Student: The target is a YdhG-like domain-containing protein from Fluviicola: MSSSLAVFLGGYPHPIRELFLKTKELLETELPNSFQELDIAAKMLAFSYGSGYKGMICVLLPSQRGIKCSFSKGVELSSKSNLLMGDGKKTRYVEITPSILKNVEFIELVRNAKRYYEMTSGE

The starting antibody Fv is: VH: QVQLVQSGAEVKKPGASVKVSCKASGYSLDFYTLNWMRQAPGQGLEWMGWITDFFDMAKYADKFQGRVTFTLDTSISTAYMELSRLRSDDTAVYYCARSEMFQHRFEYWGQGTLVTVSS VL: DVVMTQSPLSLPVTLGQPASISCRSSQSLLDLYGYTDLHWYLQKPGQSPQLLIYKVSNRASGVPDRFSGSGSGTDFTLKISRVEAEDVGVYYCMQSHEAPFTFGQGTKLEIK

Predicted complex (target, then binder):
């Protein structure tokens, strides 16, 4: 599994690969027991607690120039974070940098995304 | 029952644009991927790209990049494909088809929309 | 782009007899999770395509068990154990391993 991800990331510059893996590690820590799915055709790694939109937390979107972490319910999270960017109908994203991975606001954003899922999945 | 119902046939001049609609019934378009294919007369199927509301994402085959735009209006469960700068070799039946997220296979197809481009 | 090549392009078959359609990809369709994103569709005369087989060998809902798929890597086969009149149409293989998703040229099955 990690070797499969390493092969996928081989198409990206070394700084992007390293940043991606560090971001994945942070998300694993903050989203314990989440499912991960690599979509090779769509070039993304998804983090979820179940099937469908309801269970989706975020996706990592690597490119040759950087990484975006897109939150599926980003519009609902926007009032609590200055880090969220974009104008999608439902999603907002954060541009990942080494400093963002140490930013307490980003860590709290990930935790809020998990809390939002927990609040809505108990319906 | 899940159904995808497309808009009617179109006749266009070279250089014009066409906008084909695809209305879903029986299911919301949320969390599904809408794919667009075309089939020129007597020819095989060609994938044009896909759109999903879930990640505000659309992907276009390189051949169509810059000429095609997909949009999605989830409030009326309708997807749209607009192809601009039409040429005679854009004459085809255009299909929308639904796939689940991460399951890039087309389980439900619209009935097709014939677009004819002629001078 | 992944090129999908079908053979034969025309397949006349006697009613009740078996049929076999070959599909070859220009590169391996085996993904990093051990799945193979190769699918088969049937387009009956005057109709939209319909999914028959997904991921090499899984029959879609409602597809009779006389249809089966097999293969790996770059070589794939669709088989019909006993052809019925309703099986007439054009059969397409498709890969969704990488974008752009690509189809074979089609195999037109006819009852002779």
């Amino acid at each position: 599994m990690s070797s499969s991800l390493a092969v996928f990331l081989g198409g990206y510059p070394h700084p992007i690969r390293e940043l991606f893996l560090k971001t994945k590690e942070l998300l694993e820590t903050e989203l314990p027991n989440s499912f991960q799915e690599l979509d090779i055709a769509a070039k993304m790694l998804a983090f979820s607690y179940g099937s469908g939109y309801k269970g989706m937390i975020c996706v990592l979107l690597p490119s040759q120039r950087g990484i975006k972490c897109s939150f599926s319910k980003g519009v609902e999270l926007s009032s609590k974070s200055n880090l969220l960017m974009g104008d999608g109908k439902k999603t907002r994203y954060v541009e990942i940098t080494p400093s963002i991975l140490k930013n307490v606001e980003f860590i709290e954003l990930v935790r809020n995304a998990k809390r939002y899922y927990e609040m809505t999945s108990g319906e | 029952q899940v159904q995808l119902v497309q808009s009617g046939a179109e006749v266009k001049k070279p250089g014009a644009s066409v906008k084909v609609s695809c209305k879903a019934s029986g299911y919301s378009l949320d969390f599904y991927t809408l794919n667009w294919m075309r089939q020129a007369p007597g020819q095989g199927l060609e994938w044009m790209g896909w759109i999903t509301d879930f990640f505000d994402m659309a992907k276009y085959a390189d051949k169509f990049q810059g000429r095609v735009t997909f949009t999605l209006d989830t409030s009326i469960s309708t997807a749209y494909m607009e192809l601009s700068r039409l040429r005679s070799d854009d004459t085809a039946v255009y299909y929308c088809a639904r796939s689940e997220m991460f399951q890039h296979r087309f389980e439900y197809w619209g009935q097709g929309t014939l677009v004819t481009v002629s001078s | 782009d992944v090129v999908m090549t079908q053979s034969p392009l025309s397949l006349p078959v006697t009613l009740g007899q078996p049929a076999s359609i070959s599909c070859r990809s220009s590169q391996s369709l085996l993904d990093l999770y051990g799945y193979t994103d190769l699918h088969w569709y049937l387009q009956k005369p005057g109709q939209s395509p319909q999914l028959l087989i997904y991921k090499v060998s899984n029959r879609a809902s409602g597809v009779p068990d006389r249809f089966s798929g097999s293969g790996s890597g770059t070589d794939f086969t669709l088989k019909i154990s006993r052809v019925e009149a309703e099986d007439v149409g054009v059969y397409y293989c498709m890969q969704s391993h990488e974008a752009p998703f690509t189809f074979g040229q089609g195999t037109k099955l006819e009852i002779k």

Tutor: All structures and outcomes here are computed predictions, and real binding may differ.

Student: Numbering each chain sequentially, the first round changes heavy-chain phenylalanine 31 to aspartate, in CDR-H1. The ring rests on target Tyr53. What happens?

Tutor: The variant outperforms the start in silico and becomes the parent. Asp31 hydrogen-bonds to the backbone of target Tyr53, which may suit a polar partner better than a ring.

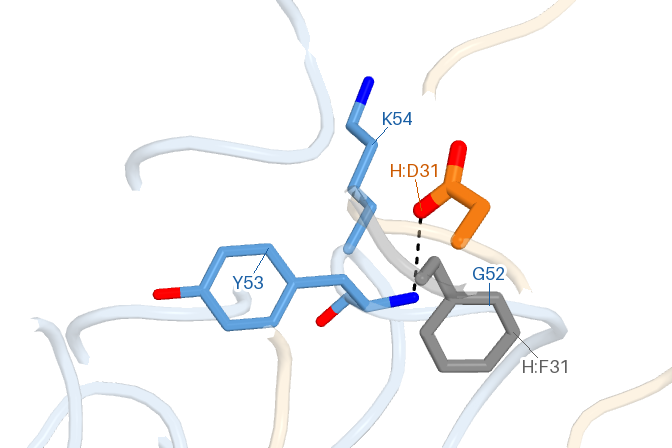
Heavy-chain phenylalanine 31 (gray) to aspartate (orange), with target Gly52, Tyr53 and Lys54 (blue). These views use one predicted model apiece and draw its polar contacts as dashes; a bond that most other predictions lack is treated as absent in the text.

Student: What about heavy-chain serine 28 to aspartate, where the serine has no stable target contact?

Tutor: It underperforms in silico and is dropped. Asp28 finds no partner either, and heavy-chain Asp53 loses its salt bridge to target Lys90, a possible indirect cost.

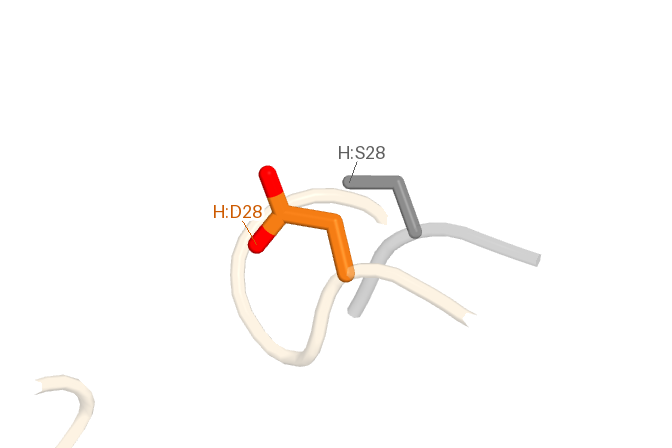
Heavy-chain serine 28 to aspartate, with no target residue close enough to draw.

Student: Next come heavy-chain aspartate 56 to glutamine and methionine 101 to leucine. Asp56, in CDR-H2, hydrogen-bonds along target Lys89 to Thr91, while Met101 grazes target Asp39.

Tutor: The pair is expected to reduce affinity sharply, so the parent stays. Gln56 only rests against target Gly88, and Leu101 remains marginal. The lost hydrogen bonds are the likeliest cause, though neither replacement is isolated.

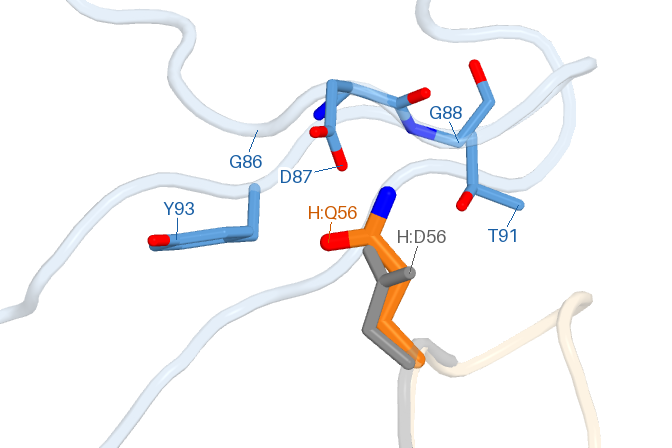
Heavy-chain aspartate 56 to glutamine near target Gly88 and Thr91, with the old binder overlaid on the new pose.

Student: Suppose heavy-chain aspartate 56 to glutamine comes with phenylalanine 54 to tyrosine, whose original ring touches target Tyr53?

Tutor: That underperforms in silico too. Tyr54 hydrogen-bonds to target Ser72 and, through its backbone, Thr91, but this apparently cannot offset Gln56 giving up the loop bonds.

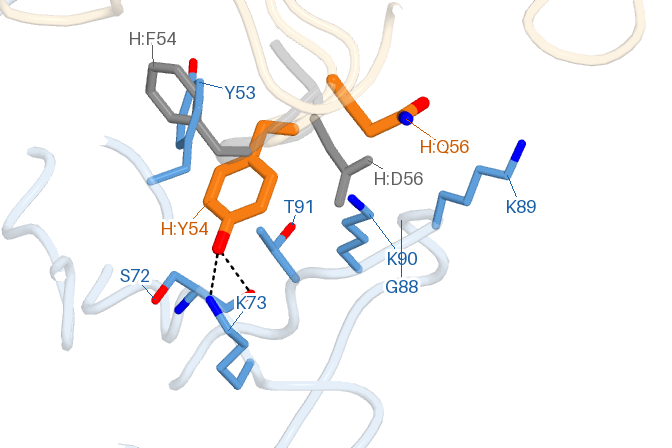
Heavy-chain phenylalanine 54 to tyrosine and aspartate 56 to glutamine, near target Ser72, Gly88 and Thr91.

Student: And light-chain leucine 32 to phenylalanine with tyrosine 33 to lysine, in CDR-L1? Leu32 contacts target Ser4, Val7, Phe8 and Ile40; Tyr33 bonds to the target's Leu38 backbone.

Tutor: Together they are expected to enhance affinity, and both carry forward. Phe32 keeps only target Ser4, while Lys33 forms a salt bridge with target Glu37. That charge pairing may outweigh the lost packing.

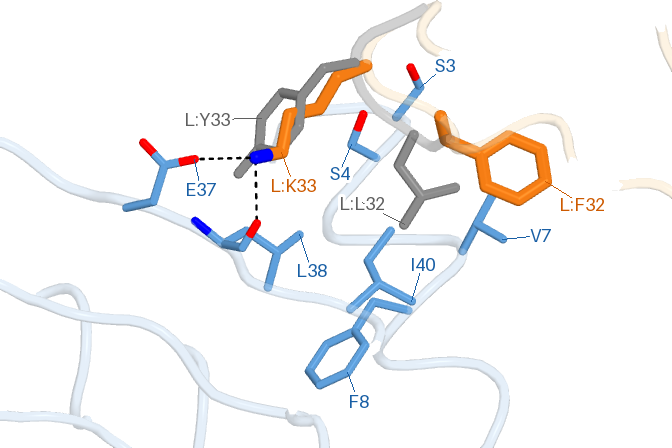
Light-chain leucine 32 to phenylalanine and tyrosine 33 to lysine, near target Ser4 and Glu37.

Student: Another round combines heavy-chain aspartate 56 to glutamine, at the target's Lys89 loop, with light-chain histidine 97 to leucine. His97 brushes target Ile40 and Ala41.

Tutor: In silico, it underperforms the parent. Leu97 is equally peripheral, Gln56 again sheds the hydrogen bonds, and heavy-chain Asp53 loses its bridges to target Lys89 and Lys90. That loop seems to prefer a short, charged side chain.

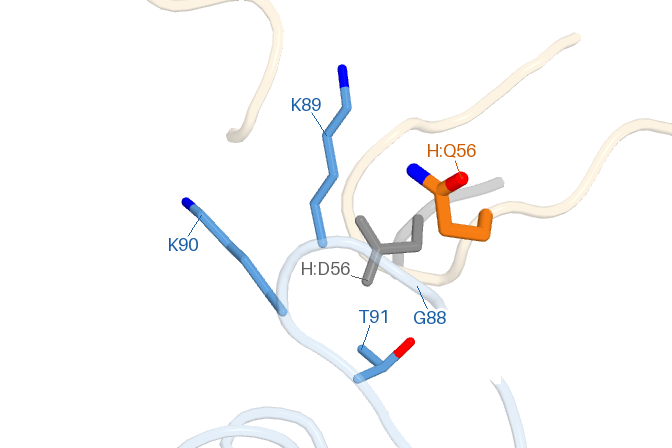
Heavy-chain aspartate 56 to glutamine, beside target Gly88 through Thr91.

Student: How does heavy-chain tryptophan 50 to methionine fare? The tryptophan leans on target Ala42.

Tutor: It is expected to reduce affinity, so Trp50 stays. Met50 makes no lasting contact, and heavy-chain Asp56 loses part of its network, suggesting that the large ring braces CDR-H2.

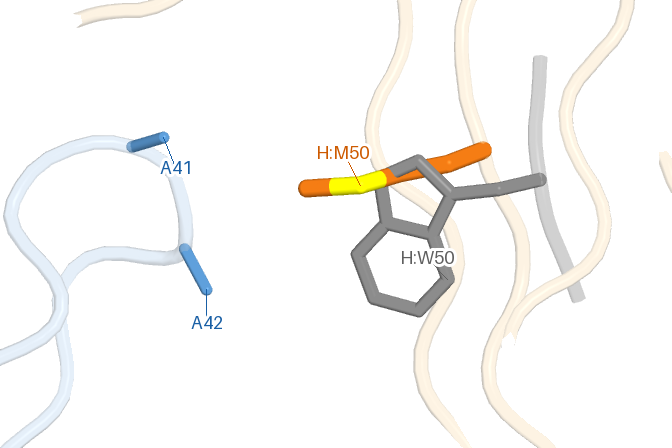
Heavy-chain tryptophan 50 to methionine, near target Ala41 and Ala42.

Student: What of heavy-chain aspartate 30 to threonine with light-chain phenylalanine 32 to leucine? Asp30 pairs with target Lys90, and Phe32 touches target Ser4.

Tutor: This outperforms in silico and is the new parent. Thr30 settles against target Tyr53, and the restored Leu32 regains target Val7. The added packing may repay the lost salt bridge, but the credit cannot be divided.

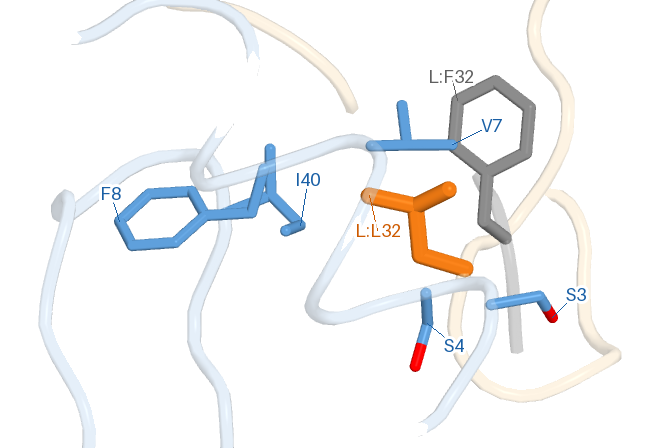
Light-chain phenylalanine 32 to leucine, near target Ser4 and Val7.

Student: Now take heavy-chain phenylalanine 54 to tyrosine and methionine 57 to leucine. Phe54 lies against target Tyr53 and Met56; Met57 skims target Met44.

Tutor: Affinity is expected to fall, and neither is kept. Leu57 changes little, but Tyr54 loses target Met56 and heavy-chain Thr30 leaves target Tyr53, so poorer packing may be responsible.

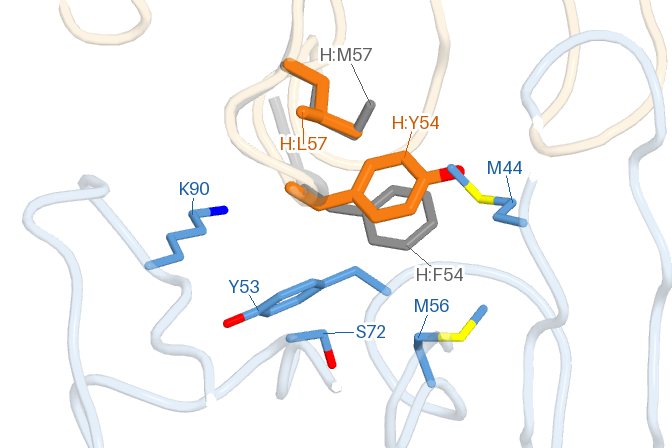
Heavy-chain phenylalanine 54 to tyrosine and methionine 57 to leucine, near target Met44, Tyr53 and Met56.

Student: What if heavy-chain phenylalanine 54 to tyrosine accompanies phenylalanine 102 to proline? Phe102, in CDR-H3, covers target Glu37, Asp39, Ala46 and Met56.

Tutor: The design underperforms heavily in silico. The pose moves, and although Tyr54 gains hydrogen bonds, Pro102 loses target Ala46 and Met56. Proline probably cannot fill the ring's space and may bend the loop.

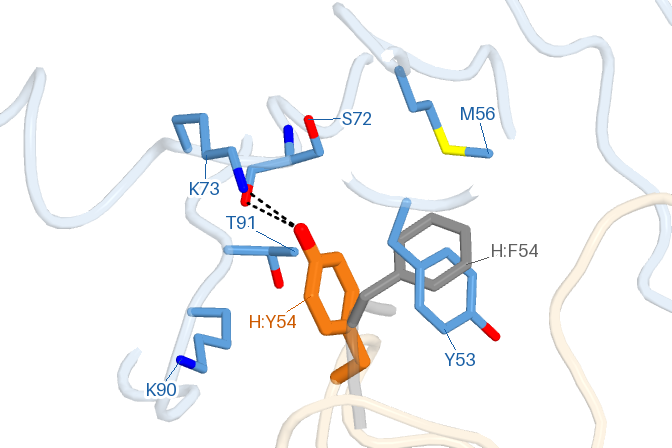
Heavy-chain phenylalanine 54 to tyrosine, near target Tyr53, Ser72 and Lys73.

Student: And light-chain lysine 33 to asparagine with phenylalanine 101 to tyrosine? In this parent Lys33 only grazes target Ser4 and Leu38, while Phe101 sits on target Ala41.

Tutor: These are expected to reduce affinity greatly. The antibody shifts, Asn33 bonds to the target's Gln36 backbone, and Tyr101 leaves target Ala41. Heavy-chain bonds to target Tyr53 and Lys90 also break, perhaps explaining the size of the loss.

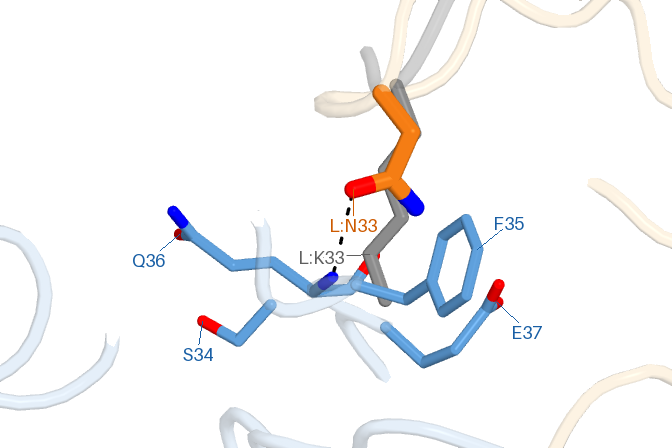
Light-chain lysine 33 to asparagine near target Phe35 and Gln36, with the old binder overlaid on the new pose.

Student: Next is heavy-chain aspartate 31 to phenylalanine with light-chain histidine 97 to phenylalanine. Asp31 holds the target's Tyr53 backbone; His97 hardly reaches target Ile40 and Ala41.

Tutor: The combination underperforms in silico. Phe97 stays marginal, and Phe31 trades the hydrogen bond for packing, which fits the preference seen in the first round.

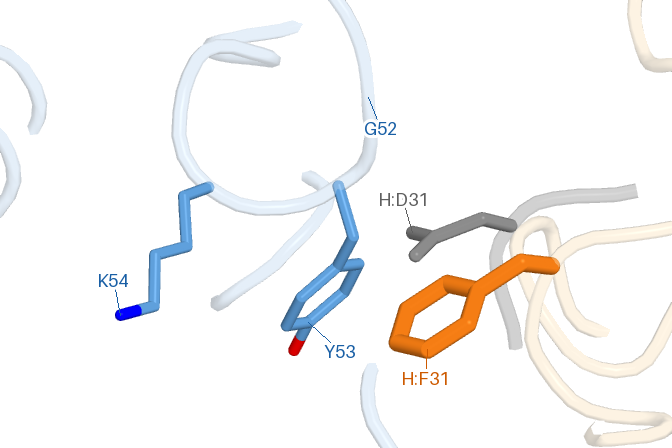
Heavy-chain aspartate 31 to phenylalanine, beside target Gly52 and Tyr53.

Student: How about heavy-chain phenylalanine 54 to leucine and methionine 101 to leucine? The former contacts target Tyr53 and Met56, the latter now target Gly52.

Tutor: With affinity expected to drop, the parent stands. Leu54 keeps both partners, perhaps less snugly than a ring, while Leu101 loses target Gly52. Either could matter.

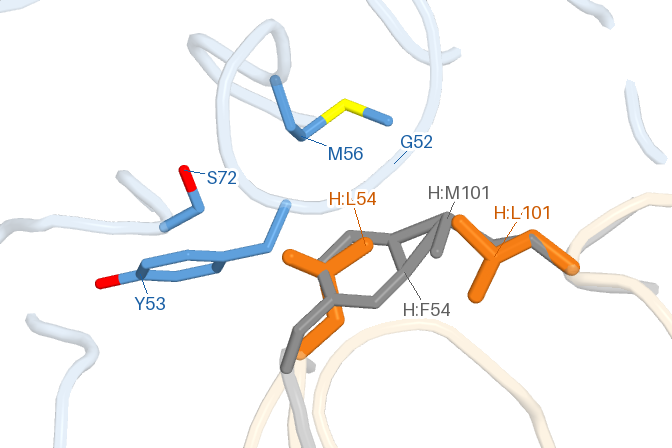
Heavy-chain phenylalanine 54 to leucine and methionine 101 to leucine, near target Gly52, Tyr53 and Met56.

Student: Consider heavy-chain phenylalanine 102 to methionine, on the patch around target Ala46, with light-chain lysine 33 to asparagine, where contact is faint.

Tutor: It underperforms by a wide margin in silico. Met102 swaps target Met56 for Met44, Asn33 just brushes target Glu37, and the pose shifts. The flat ring may help seat the antibody, but Asn33 also featured in an earlier large loss.

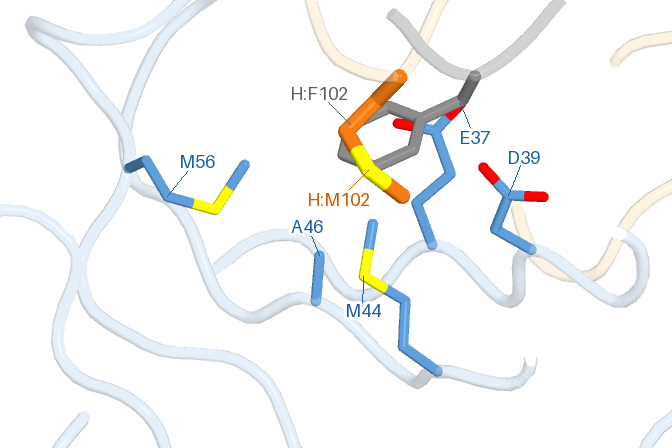
Heavy-chain phenylalanine 102 to methionine, near target Met44, Ala46 and Met56.

Student: What does light-chain leucine 32 to aspartate do? Leu32 touches target Ser4 and Val7.

Tutor: It roughly matches the parent in silico and is not adopted. Asp32 retains only target Ser4, so the hydrophobic contact with Val7 seems dispensable.

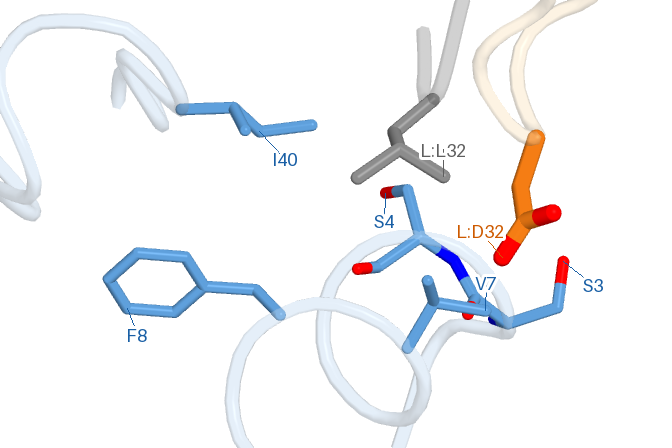
Light-chain leucine 32 to aspartate, near target Ser4 and Val7.

Student: And heavy-chain phenylalanine 55 to methionine? This CDR-H2 ring presses on target Met44 and Val59.

Tutor: The replacement is expected to enhance affinity and joins the parent. Met55 keeps both contacts and adds target Leu61, probably because a flexible chain follows this hydrophobic strand surface better.

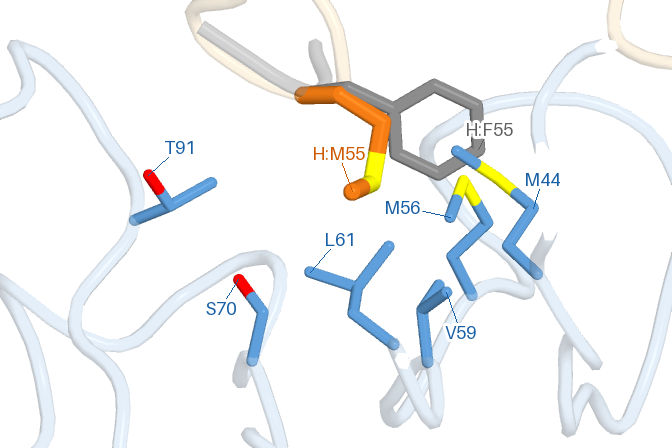
Heavy-chain phenylalanine 55 to methionine, near target Met44, Val59 and Leu61.

Student: What about heavy-chain threonine 30 to glycine, where the threonine meets target Tyr53?

Tutor: Predicted affinity is about level, and Thr30 stays. Gly30 scarcely reaches target Tyr53, so that packing probably contributes little.

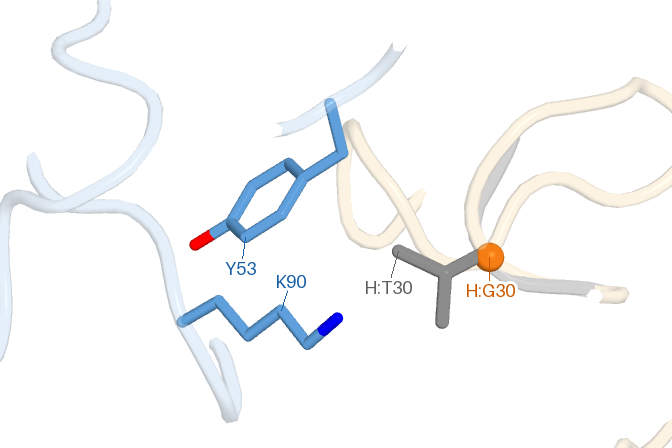
Heavy-chain threonine 30 to glycine, near target Tyr53 and Lys90.

Student: Which design is best overall?

Tutor: The parent carrying heavy-chain Thr30, Asp31 and Met55 and light-chain Lys33: VH: QVQLVQSGAEVKKPGASVKVSCKASGYSLTDYTLNWMRQAPGQGLEWMGWITDFMDMAKYADKFQGRVTFTLDTSISTAYMELSRLRSDDTAVYYCARSEMFQHRFEYWGQGTLVTVSS VL: DVVMTQSPLSLPVTLGQPASISCRSSQSLLDLKGYTDLHWYLQKPGQSPQLLIYKVSNRASGVPDRFSGSGSGTDFTLKISRVEAEDVGVYYCMQSHEAPFTFGQGTKLEIK

It far outperforms the start in silico, with a confidently predicted interface.

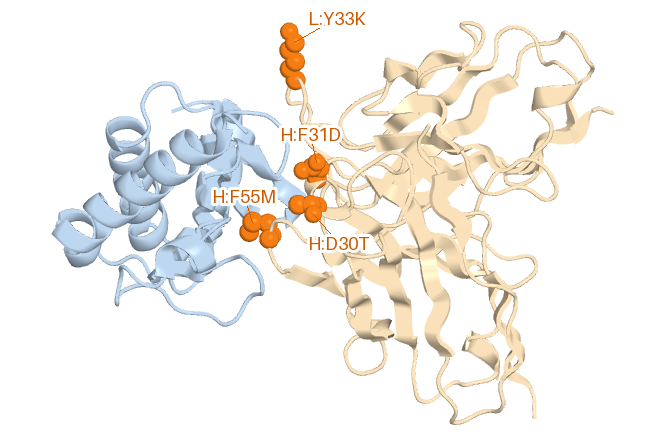
The final complex, with the target pale blue, the binder pale orange and side chains that differ from the start as orange spheres.

Student: So what does this target want?

Tutor: The predictions favor heavy-chain aspartates facing its loops: Asp56 along target Lys89 to Thr91, Asp53 at target Lys90, and Asp31 at the target's Tyr53 backbone. They favor hydrophobic heavy-chain residues nearby: flexible Met55 over target Met44, Val59 and Leu61, and aromatic Trp50, Phe54 and Phe102. Heavy-chain Gln103 and His104 add hydrogen bonds to target Glu37 and Asp39, while heavy-chain position 30 and light-chain position 32 tolerate some variation.

They disfavor heavy-chain Asp28, Phe31 and Met50. Heavy-chain Gln56, replacements of heavy-chain Phe54 or Phe102, and light-chain Asn33 also look best avoided, although that evidence comes only from paired replacements.